# Tuning a nanobody against a Chloroflexota cysteine hydrolase

The target was a cysteine hydrolase from a Chloroflexota bacterium.

Target sequence: MAGELDPTRTCLLLFDTLNGYLKTQDRRLMPEFGPAVENMRLLIDAFRAEKAMIAYGIGAHRADMGMHKDIWTDTDNRLRPLAKPHWRPSVVAGQWSGQIVDELAARPEDFVVPKFRWSAFAHTYLDQALRVRGVDTLVLVGGSTDVGVAATAFSAHDLDYNLVIARDACTAHELDNHEQLMRRIFPRMARVRSTREVVAMLAR

Starting nanobody, numbered sequentially rather than by an antibody scheme: QVQLQESGGGLVQPGGSLRLSCAASGDTSRIIAMGWYRQSPGKQRELVATISSDGDTYHVYSVKGRFTISRENAKNAWYLQMNSLKPEDTGVYYCHAFLRSGRDSWGQGTQVTVSS

The predicted pose of the binder on its target:
Amino acid sequence: MAGELDPTRTCLLLFDTLNGYLKTQDRRLMPEFGPAVENMRLLIDAFRAEKAMIAYGIGAHRADMGMHKDIWTDTDNRLRPLAKPHWRPSVVAGQWSGQIVDELAARPEDFVVPKFRWSAFAHTYLDQALRVRGVDTLVLVGGSTDVGVAATAFSAHDLDYNLVIARDACTAHELDNHEQLMRRIFPRMARVRSTREVVAMLAR
Amino acid sequence: QVQLQESGGGLVQPGGSLRLSCAASGDTSRIIAMGWYRQSPGKQRELVATISSDGDTYHVYSVKGRFTISRENAKNAWYLQMNSLKPEDTGVYYCHAFLRSGRDSWGQGTQVTVSS
């Protein structure tokens, strides 16, 4: 495992690790996300120890949802539920809900990439930043597994990135979806590993 | 191998203070993060606080503002200052090291009891 990831060509990408998604109204980490957040911390520590690139994809929604259009879907897409006319987005740019959780705090040298759709690549500078830095490999974590993580994984595949997904550092509300993606879909485009396996792969 | 030894536990009244110490020996250059965990009676071991090799700290919500993790690199030692102790802080406290290999090293634990 050691040396399987080159720290100079590998970026840790944390997807939507934001207060509005991971914290309760009283600002505590939801217990069901505790293990995944601890694993994300271990990955941050490991990437910092190797001086490897760290990026955060953060949803940057307007409070008025002015960047979103009502679209026809068979089910609630959970961003704009049609059956809930007073619904507000879980994260709003510039508010506490849109800030990275304290548990996973960014440093000034990290890349904090505002995103506007499910994929961290859609209409963002992420691909440009990665290419300029000579990155060819992504370690993808965050949530949800079956929405933003999945959309980002498919984009990364279409852009020819080597992709590693840390299965135990991703969060999901639909655990069956998480398991199906990790077992059956993601292996076709990525190396699916545990957090501790990724740390060992990154070590000199 | 990294070996960890805790000290500083004991019995204390509510509102009191304790300082836990952890001394590391062996191949300590492999440590990338250090933590304190605790196990209350009848519960699973849970994180209390961490400190990275760069000095970044994190404290869980239930202890934030009361407990402070710190380190002393020259001694290969890490500390947990515990102030304003509550009965719910009672448990066995374990020193923890996360290594570059992706492995963990654990101390044997030190008992902290908070009761009147």
């Amino acid at each position: 495992m050691a040396g399987e990831l080159d720290p100079t060509r590998t970026c840790l990408l944390l997807f939507d690790t934001l207060n509005g998604y991971l914290k309760t109204q009283d600002r505590r980490l939801m217990p069901e996300f505790g293990p995944a957040v601890e694993n994300m911390r271990l990955l941050i520590d490991a990437f910092r120890a190797e001086k490897a690139m760290i990026a955060y994809g953060i949803g940057a929604h307007r409070a008025d949802m002015g960047m979103h259009k009502d679209i026809w879907t068979d089910t609630d897409n959970r961003l704009r539920p049609l059956a809930k006319p007073h619904w507000r987005p879980s994260v709003v740019a510039g508010q506490w809900s849109g800030q990275i959780v304290d548990e996973l705090a960014a440093r000034p040298e990290d890349f904090v990439v505002p995103k506007f759709r499910w994929s961290a690549f859609a209409h963002t500078y992420l691909d440009q930043a990665l290419r300029v830095r000579g990155v060819d490999t992504l370690v993808l974590v965050g949530g949800s597994t079956d929405v933003g993580v999945a959309a980002t994984a498919f984009s990364a595949h279409d852009l020819d990135y080597n992709l590693v997904i840390a299965r135990d550092a991703c969060t999901a509300h639909e655990l069956d979806n998480h398991e199906q993606l990790m077992r059956r879909i993601f292996p076709r485009m990525a190396r699916v590993r545990s957090t501790r396996e990724v740390v060992a792969m990154l070590a000199r | 191998q990294v070996q960890l030894q805790e000290s500083g536990g004991g019995l204390v009244q509510p509102g009191g203070s304790l300082r836990l110490s952890c001394a590391a020996s062996g191949d300590t250059s492999r440590i990338i993060a250090m933590g304190w965990y605790r196990q209350s009676p009848g519960k699973q071991r849970e994180l209390v606080a961490t400190i990275s090799s760069d000095g970044d700290t994190y404290h869980v919500y239930s202890v934030k503002g009361r407990f402070t993790i710190s380190r002393e690199n020259a001694k290969n030692a890490w500390y947990l200052q515990m102030n304003s102790l509550k009965p719910e802080d009672t448990g066995v406290y374990y020193c923890h090291a996360f290594l570059r290999s992706g492995r963990d090293s654990w101390g044997q634990g030190t008992q902290v009891t908070v009761s009147s």

All structures and effects on binding described here were computed, not measured, and reflect how a structure prediction model judged the interface.

## R100K

The first substitution replaced R100 in the nanobody's CDR3 with lysine. The arginine had formed a salt bridge with the target's E50.

The variant outperformed the starting design in silico and became the parent for the next edits. K100 only grazed the target's E50, V199, A200 and A203. Lysine kept the positive charge on a slimmer side chain, but these faint contacts did not explain the gain.

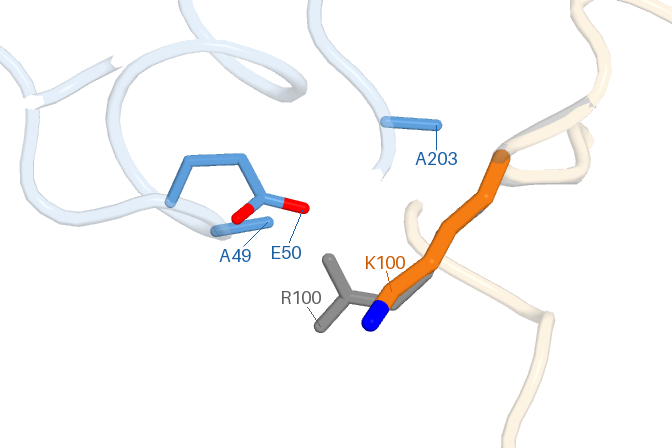
R100K near A49, E50 and A203, with the old side chain in gray, the new one in orange and target residues in blue. Here and below, any dashes link polar atoms that lie close in one sampled model; only those that persist from model to model count as bonds in the text.

## D104S

D104, also in CDR3, made a salt bridge with the target's R196. This variant put a serine in its place.

It underperformed the parent by a wide margin in silico, and the model could not place it on the target with confidence. Serine can form hydrogen bonds, but it is shorter and uncharged, so the lost pairing with R196 was the likely cause.

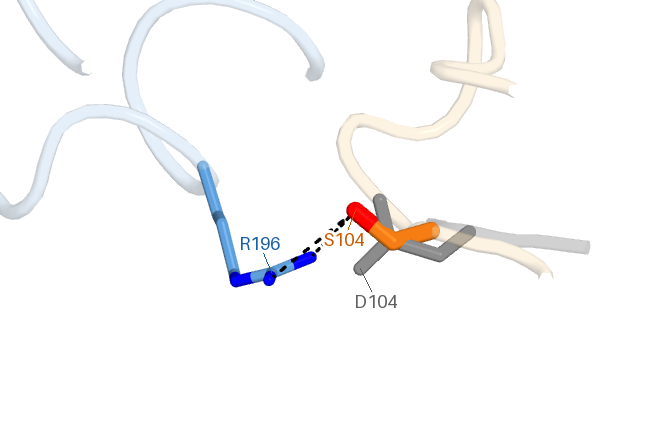
D104S beside the target's R196.

## D54G and F98W

Two substitutions came together here. In CDR2, D54 had rested against the target's R107 and formed a salt bridge with it. In CDR3, F98 had sat against the target's L42, V199 and R196.

The pair fell far below the parent in silico, with no reliable binding pose. Glycine removed a charged partner for R107, while tryptophan may have been too large for the space around L42 and V199. Either could have been responsible.

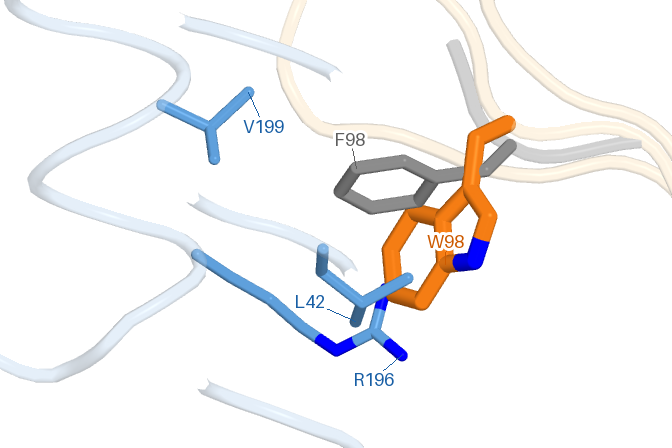
F98W laid onto the parent's pose, with the target's L42, R196 and V199.

## G102D

G102 in CDR3 hydrogen bonded to the target's R196 through its backbone. The substitution gave this position an aspartate side chain.

In silico, the variant badly underperformed, and its placement was uncertain. An acid near an arginine can look attractive, but R196 is followed in the target by E197, which could repel it. Glycine also permits backbone shapes that other residues resist, and the loop may have needed that freedom.

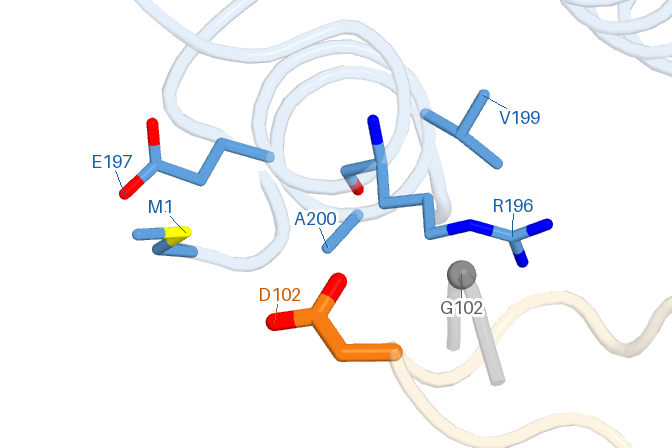
G102D laid onto the parent's pose, near the target's R196, E197, V199 and A200.

## Y58W and G102E

The CDR2 residue Y58 lay against the target's R41 and E103 and hydrogen bonded to E103. It became tryptophan, while G102, with its backbone bond to the target's R196, became glutamate.

No convincing complex emerged, and the variant trailed the parent heavily in silico. The glutamate may have repeated the trouble seen with aspartate at 102, so this result said little about tryptophan at 58.

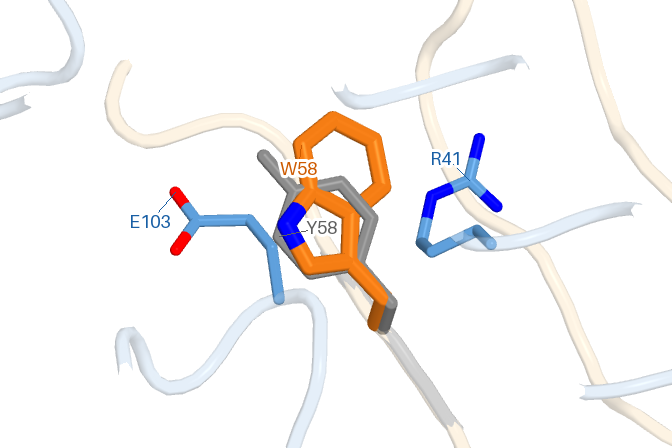
Y58W laid onto the parent's pose, between the target's R41 and E103.

## Y58R

Next, the nanobody's Y58 alone was changed to arginine, giving up the ring that touched the target's R41 and E103.

This variant underperformed in silico. R58 still leaned on R41 and made a hydrogen bond to the backbone of E103, but it brought two positive charges close together. A neutral aromatic ring probably suited a spot flanked by both a base and an acid better.

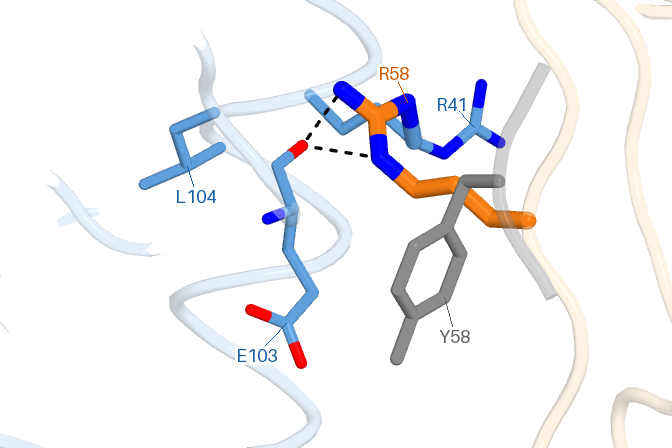
Y58R with the target's R41, E103 and L104.

## D56L

D56 in CDR2 formed salt bridges with two target arginines, R48 and R107. It was replaced by leucine, which is similar in shape but hydrophobic.

The parent came out ahead in silico. L56 made only glancing contact with the two arginines, and the nanobody's nearby D54 lost its own salt bridge to R107. The two aspartates seemed to work as a unit against this basic patch.

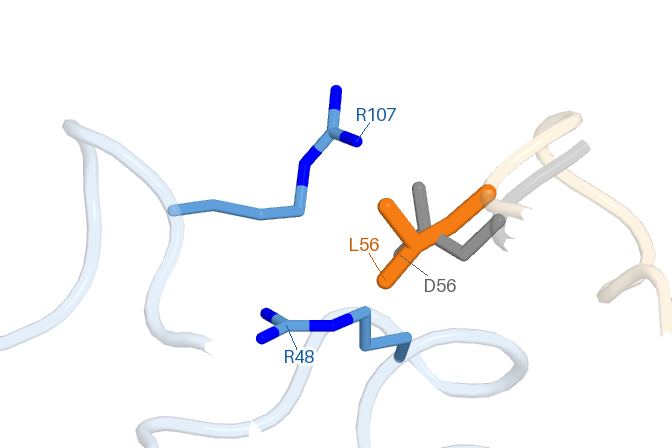
D56L facing the target's R48 and R107.

## A33K

The small A33 in CDR1 sat against D45, on a target helix. This variant introduced a lysine there.

It severely underperformed in silico and had no dependable pose. Although lysine could in principle pair with D45, an alanine already reached that residue. There was probably too little room for a long chain, and the target's nearby R41 may have opposed its charge.

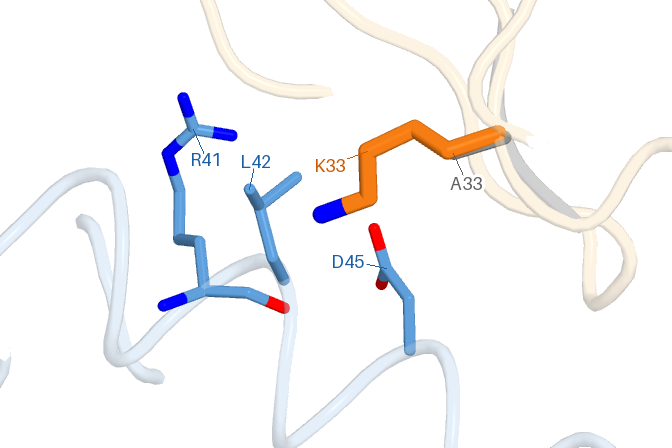
A33K laid onto the parent's pose, near the target's R41, L42 and D45.

## D104W

The nanobody's D104, the salt bridge partner of the target's R196, was changed again, this time to tryptophan.

The result in silico was far poorer than the parent's, and the model settled on no clear pose. Tryptophan can stack on arginine, but that evidently did not make up for the aspartate. With both a small polar residue and a large aromatic one faring badly, negative charge looked like the important feature.

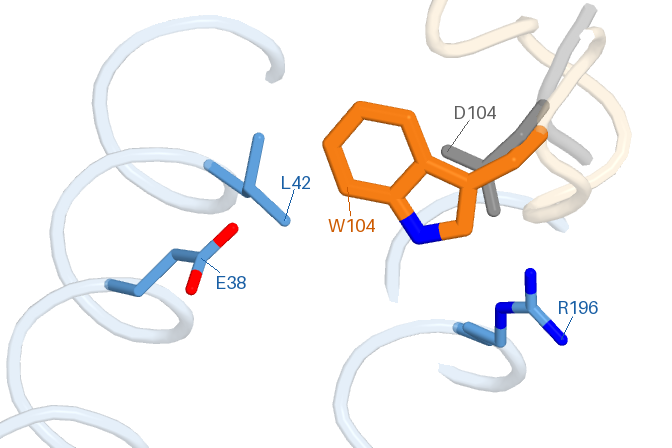
D104W near the target's E38, L42 and R196.

## F98Y

This substitution added a single hydroxyl group to the nanobody's F98, whose ring touched the target's L42, R196 and V199.

Small as the edit was, the variant greatly underperformed in silico and could not be positioned reliably. The site was probably snug and mostly nonpolar, leaving the hydroxyl without room or a hydrogen bond partner.

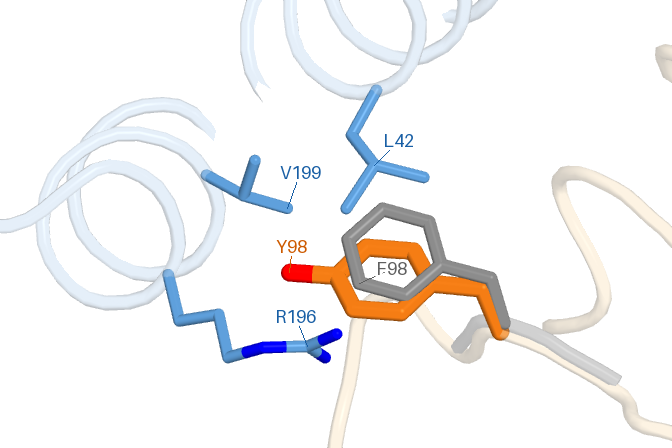
F98Y laid onto the parent's pose, with the target's L42, R196 and V199.

## A33T

A33 in CDR1, which rested on the target's D45, was replaced with threonine.

The variant outperformed the parent by a large margin in silico and took its place, now carrying R100K and A33T. T33 formed a hydrogen bond with D45. Around it, the nanobody's I32 and S52 gained contact with D45 and its D54 met the target's R48, while I32 moved off the target's A49. Unlike lysine, threonine offered a hydrogen bond donor on a short side chain, which likely helped CDR1 and CDR2 settle against the helix.

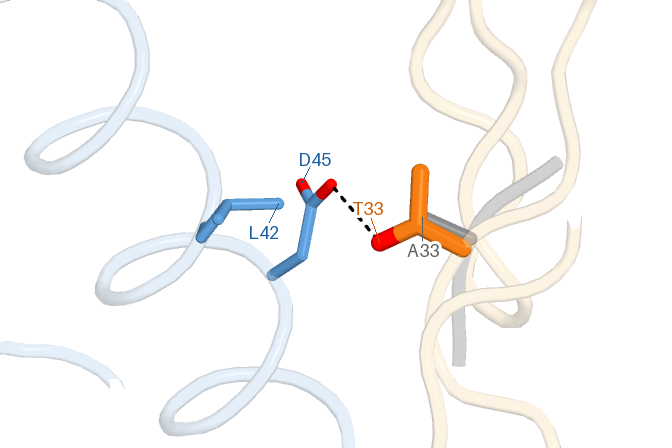
A33T beside the target's L42 and D45.

## D56W

In the new parent, the nanobody's D56 still paired with the target's R48 and R107, but it also lay close to the like-charged D45 of the target. Here it became tryptophan.

This underperformed in silico. W56 lay against R107, but both of its predecessor's salt bridges were gone. The nanobody's S52 also lost contact with D45, and its D54 lost both the contact with R48 and a backbone hydrogen bond to R107. The two bridges were apparently worth more than relief from the repulsion.

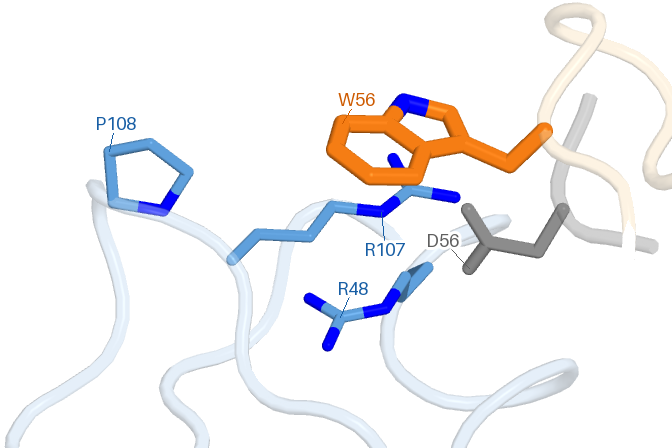
D56W near the target's R48, R107 and P108.

## G102E

Glutamate was now tested by itself at CDR3 position 102, where the glycine backbone bonded to the target's R196.

The variant lagged far behind the parent in silico. E102 pressed against the target's M1 and E197, placing one acid beside another. Across the interface, the nanobody's D54 lost its contact with the target's R48 and its backbone bond to R107. Repulsion from E197, perhaps with strain in the loop, would fit every variant that had an acid at 102.

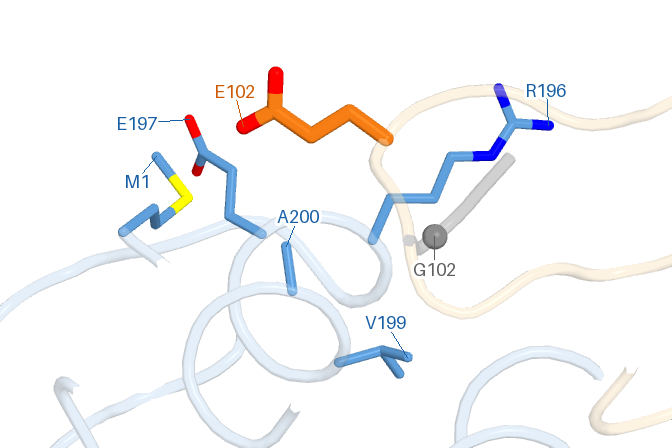
G102E among the target's M1, R196, E197, V199 and A200.

## S52Y and G102D

S52 in CDR2, which touched the target's D45, became tyrosine. At the same time, aspartate replaced the nanobody's G102, which had the backbone bond to the target's R196.

Together they underperformed sharply in silico, yielding no trustworthy pose. Tyrosine may have crowded D45, but G102D had already done comparable damage alone, so the effect of S52Y could not be separated out.

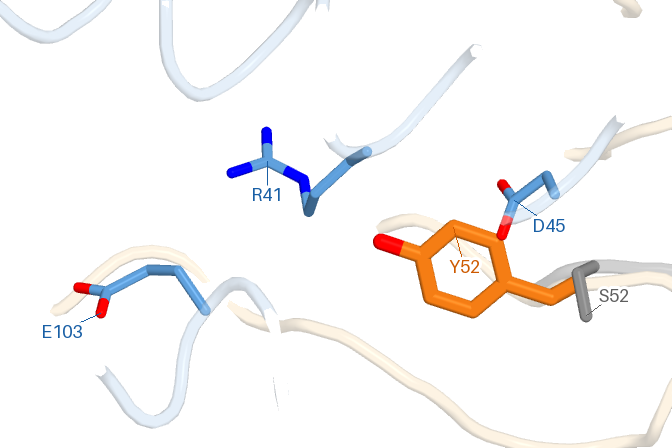
S52Y laid onto the parent's pose, near the target's R41, D45 and E103.

## K100I

In this parent, K100 in CDR3 formed a salt bridge with the target's E50. The variant swapped it for isoleucine.

A large drop in silico followed. I100 only brushed the target's E50, V199, A200 and A203. The nanobody's I32 came away from the target's D45, and its D54 again lost the R48 contact and the backbone bond to R107. Arginine and lysine could each pair with E50, so the position likely needed a long, positive side chain.

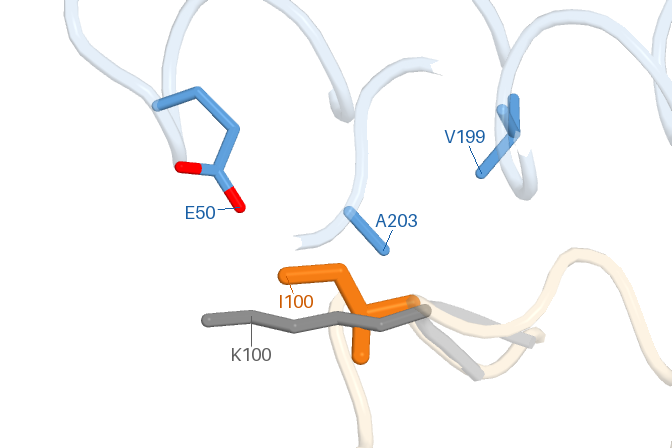
K100I near the target's E50, V199 and A203.

## T57I and F98L

T57 in CDR2, which had no consistent contact with the target, became isoleucine. F98 in CDR3, nestled against the target's L42, R196 and V199, became leucine.

The double variant outperformed the parent in silico, and both substitutions were carried forward. L98 kept all three contacts, while I57 still had no steady partner. The nanobody's T33 gained contact with the target's L42, and its G102 lost the backbone bond to R196, which suggested that this bond was dispensable. A smaller hydrophobic residue may have fitted the site more comfortably, but neither substitution was tested alone, so neither could claim the gain.

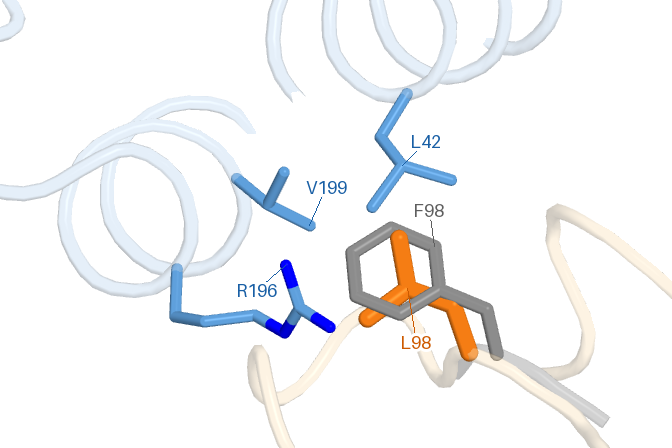
F98L against the target's L42, R196 and V199.

## S52D and L98V

This variant changed the nanobody's S52, which sat against the target's D45, to aspartate. It also shortened L98, the contact for the target's L42, R196 and V199, to valine.

It underperformed drastically in silico, and the predicted pose was unreliable. D52 would have added a negative charge beside D45, and valine may have been too short to fill the hydrophobic site. The result could not distinguish these explanations.

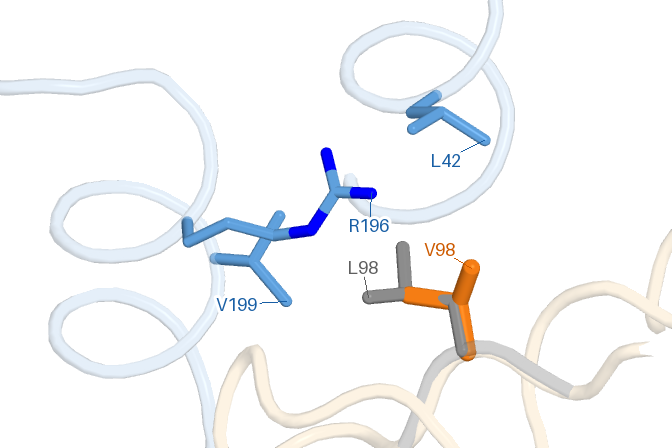
L98V laid onto the parent's pose, with the target's L42, R196 and V199.

## The resulting design

The best design carried A33T, T57I, F98L and R100K. It far outperformed the starting nanobody in silico, and its interface was predicted with confidence.

Final sequence: QVQLQESGGGLVQPGGSLRLSCAASGDTSRIITMGWYRQSPGKQRELVATISSDGDIYHVYSVKGRFTISRENAKNAWYLQMNSLKPEDTGVYYCHALLKSGRDSWGQGTQVTVSS

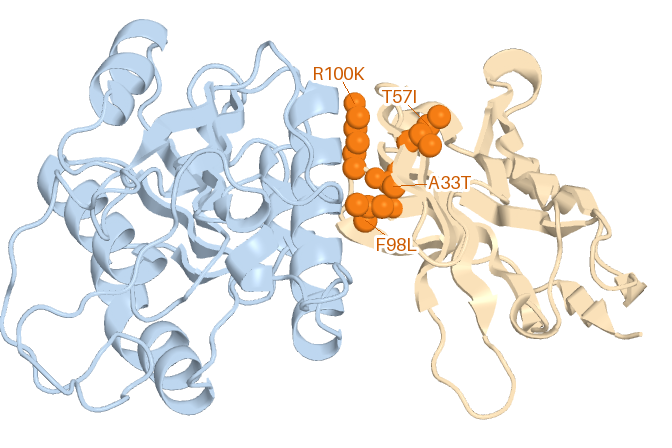
The final complex, with the target in pale blue, the nanobody in pale orange and the side chains that differ from the start as orange spheres.

## What this target wants from a binder

The predictions favored a close fit against the target helix bearing L42 and D45. Nanobody position 33 did best with threonine, small enough to fit and able to hydrogen bond to D45, with I32 and S52 alongside. Position 98 suited a purely hydrophobic side chain, leucine or phenylalanine, against the target's L42, V199 and R196. Tyrosine there was strongly disfavored, while tryptophan and valine fared poorly but were only tested with other edits.

Around that core, the predictions favored matched charges. The nanobody's D104 paired with the target's R196, its D54 and D56 with the target's R48 and R107 patch, and its K100 with the target's E50. Tyrosine at 58 was preferred over arginine between the target's R41 and E103.

The changes to avoid, by these predictions, were removing the charge at nanobody positions 56, 100 or 104, putting a long basic residue at 33 or 58, and replacing G102 with an acid next to the target's E197.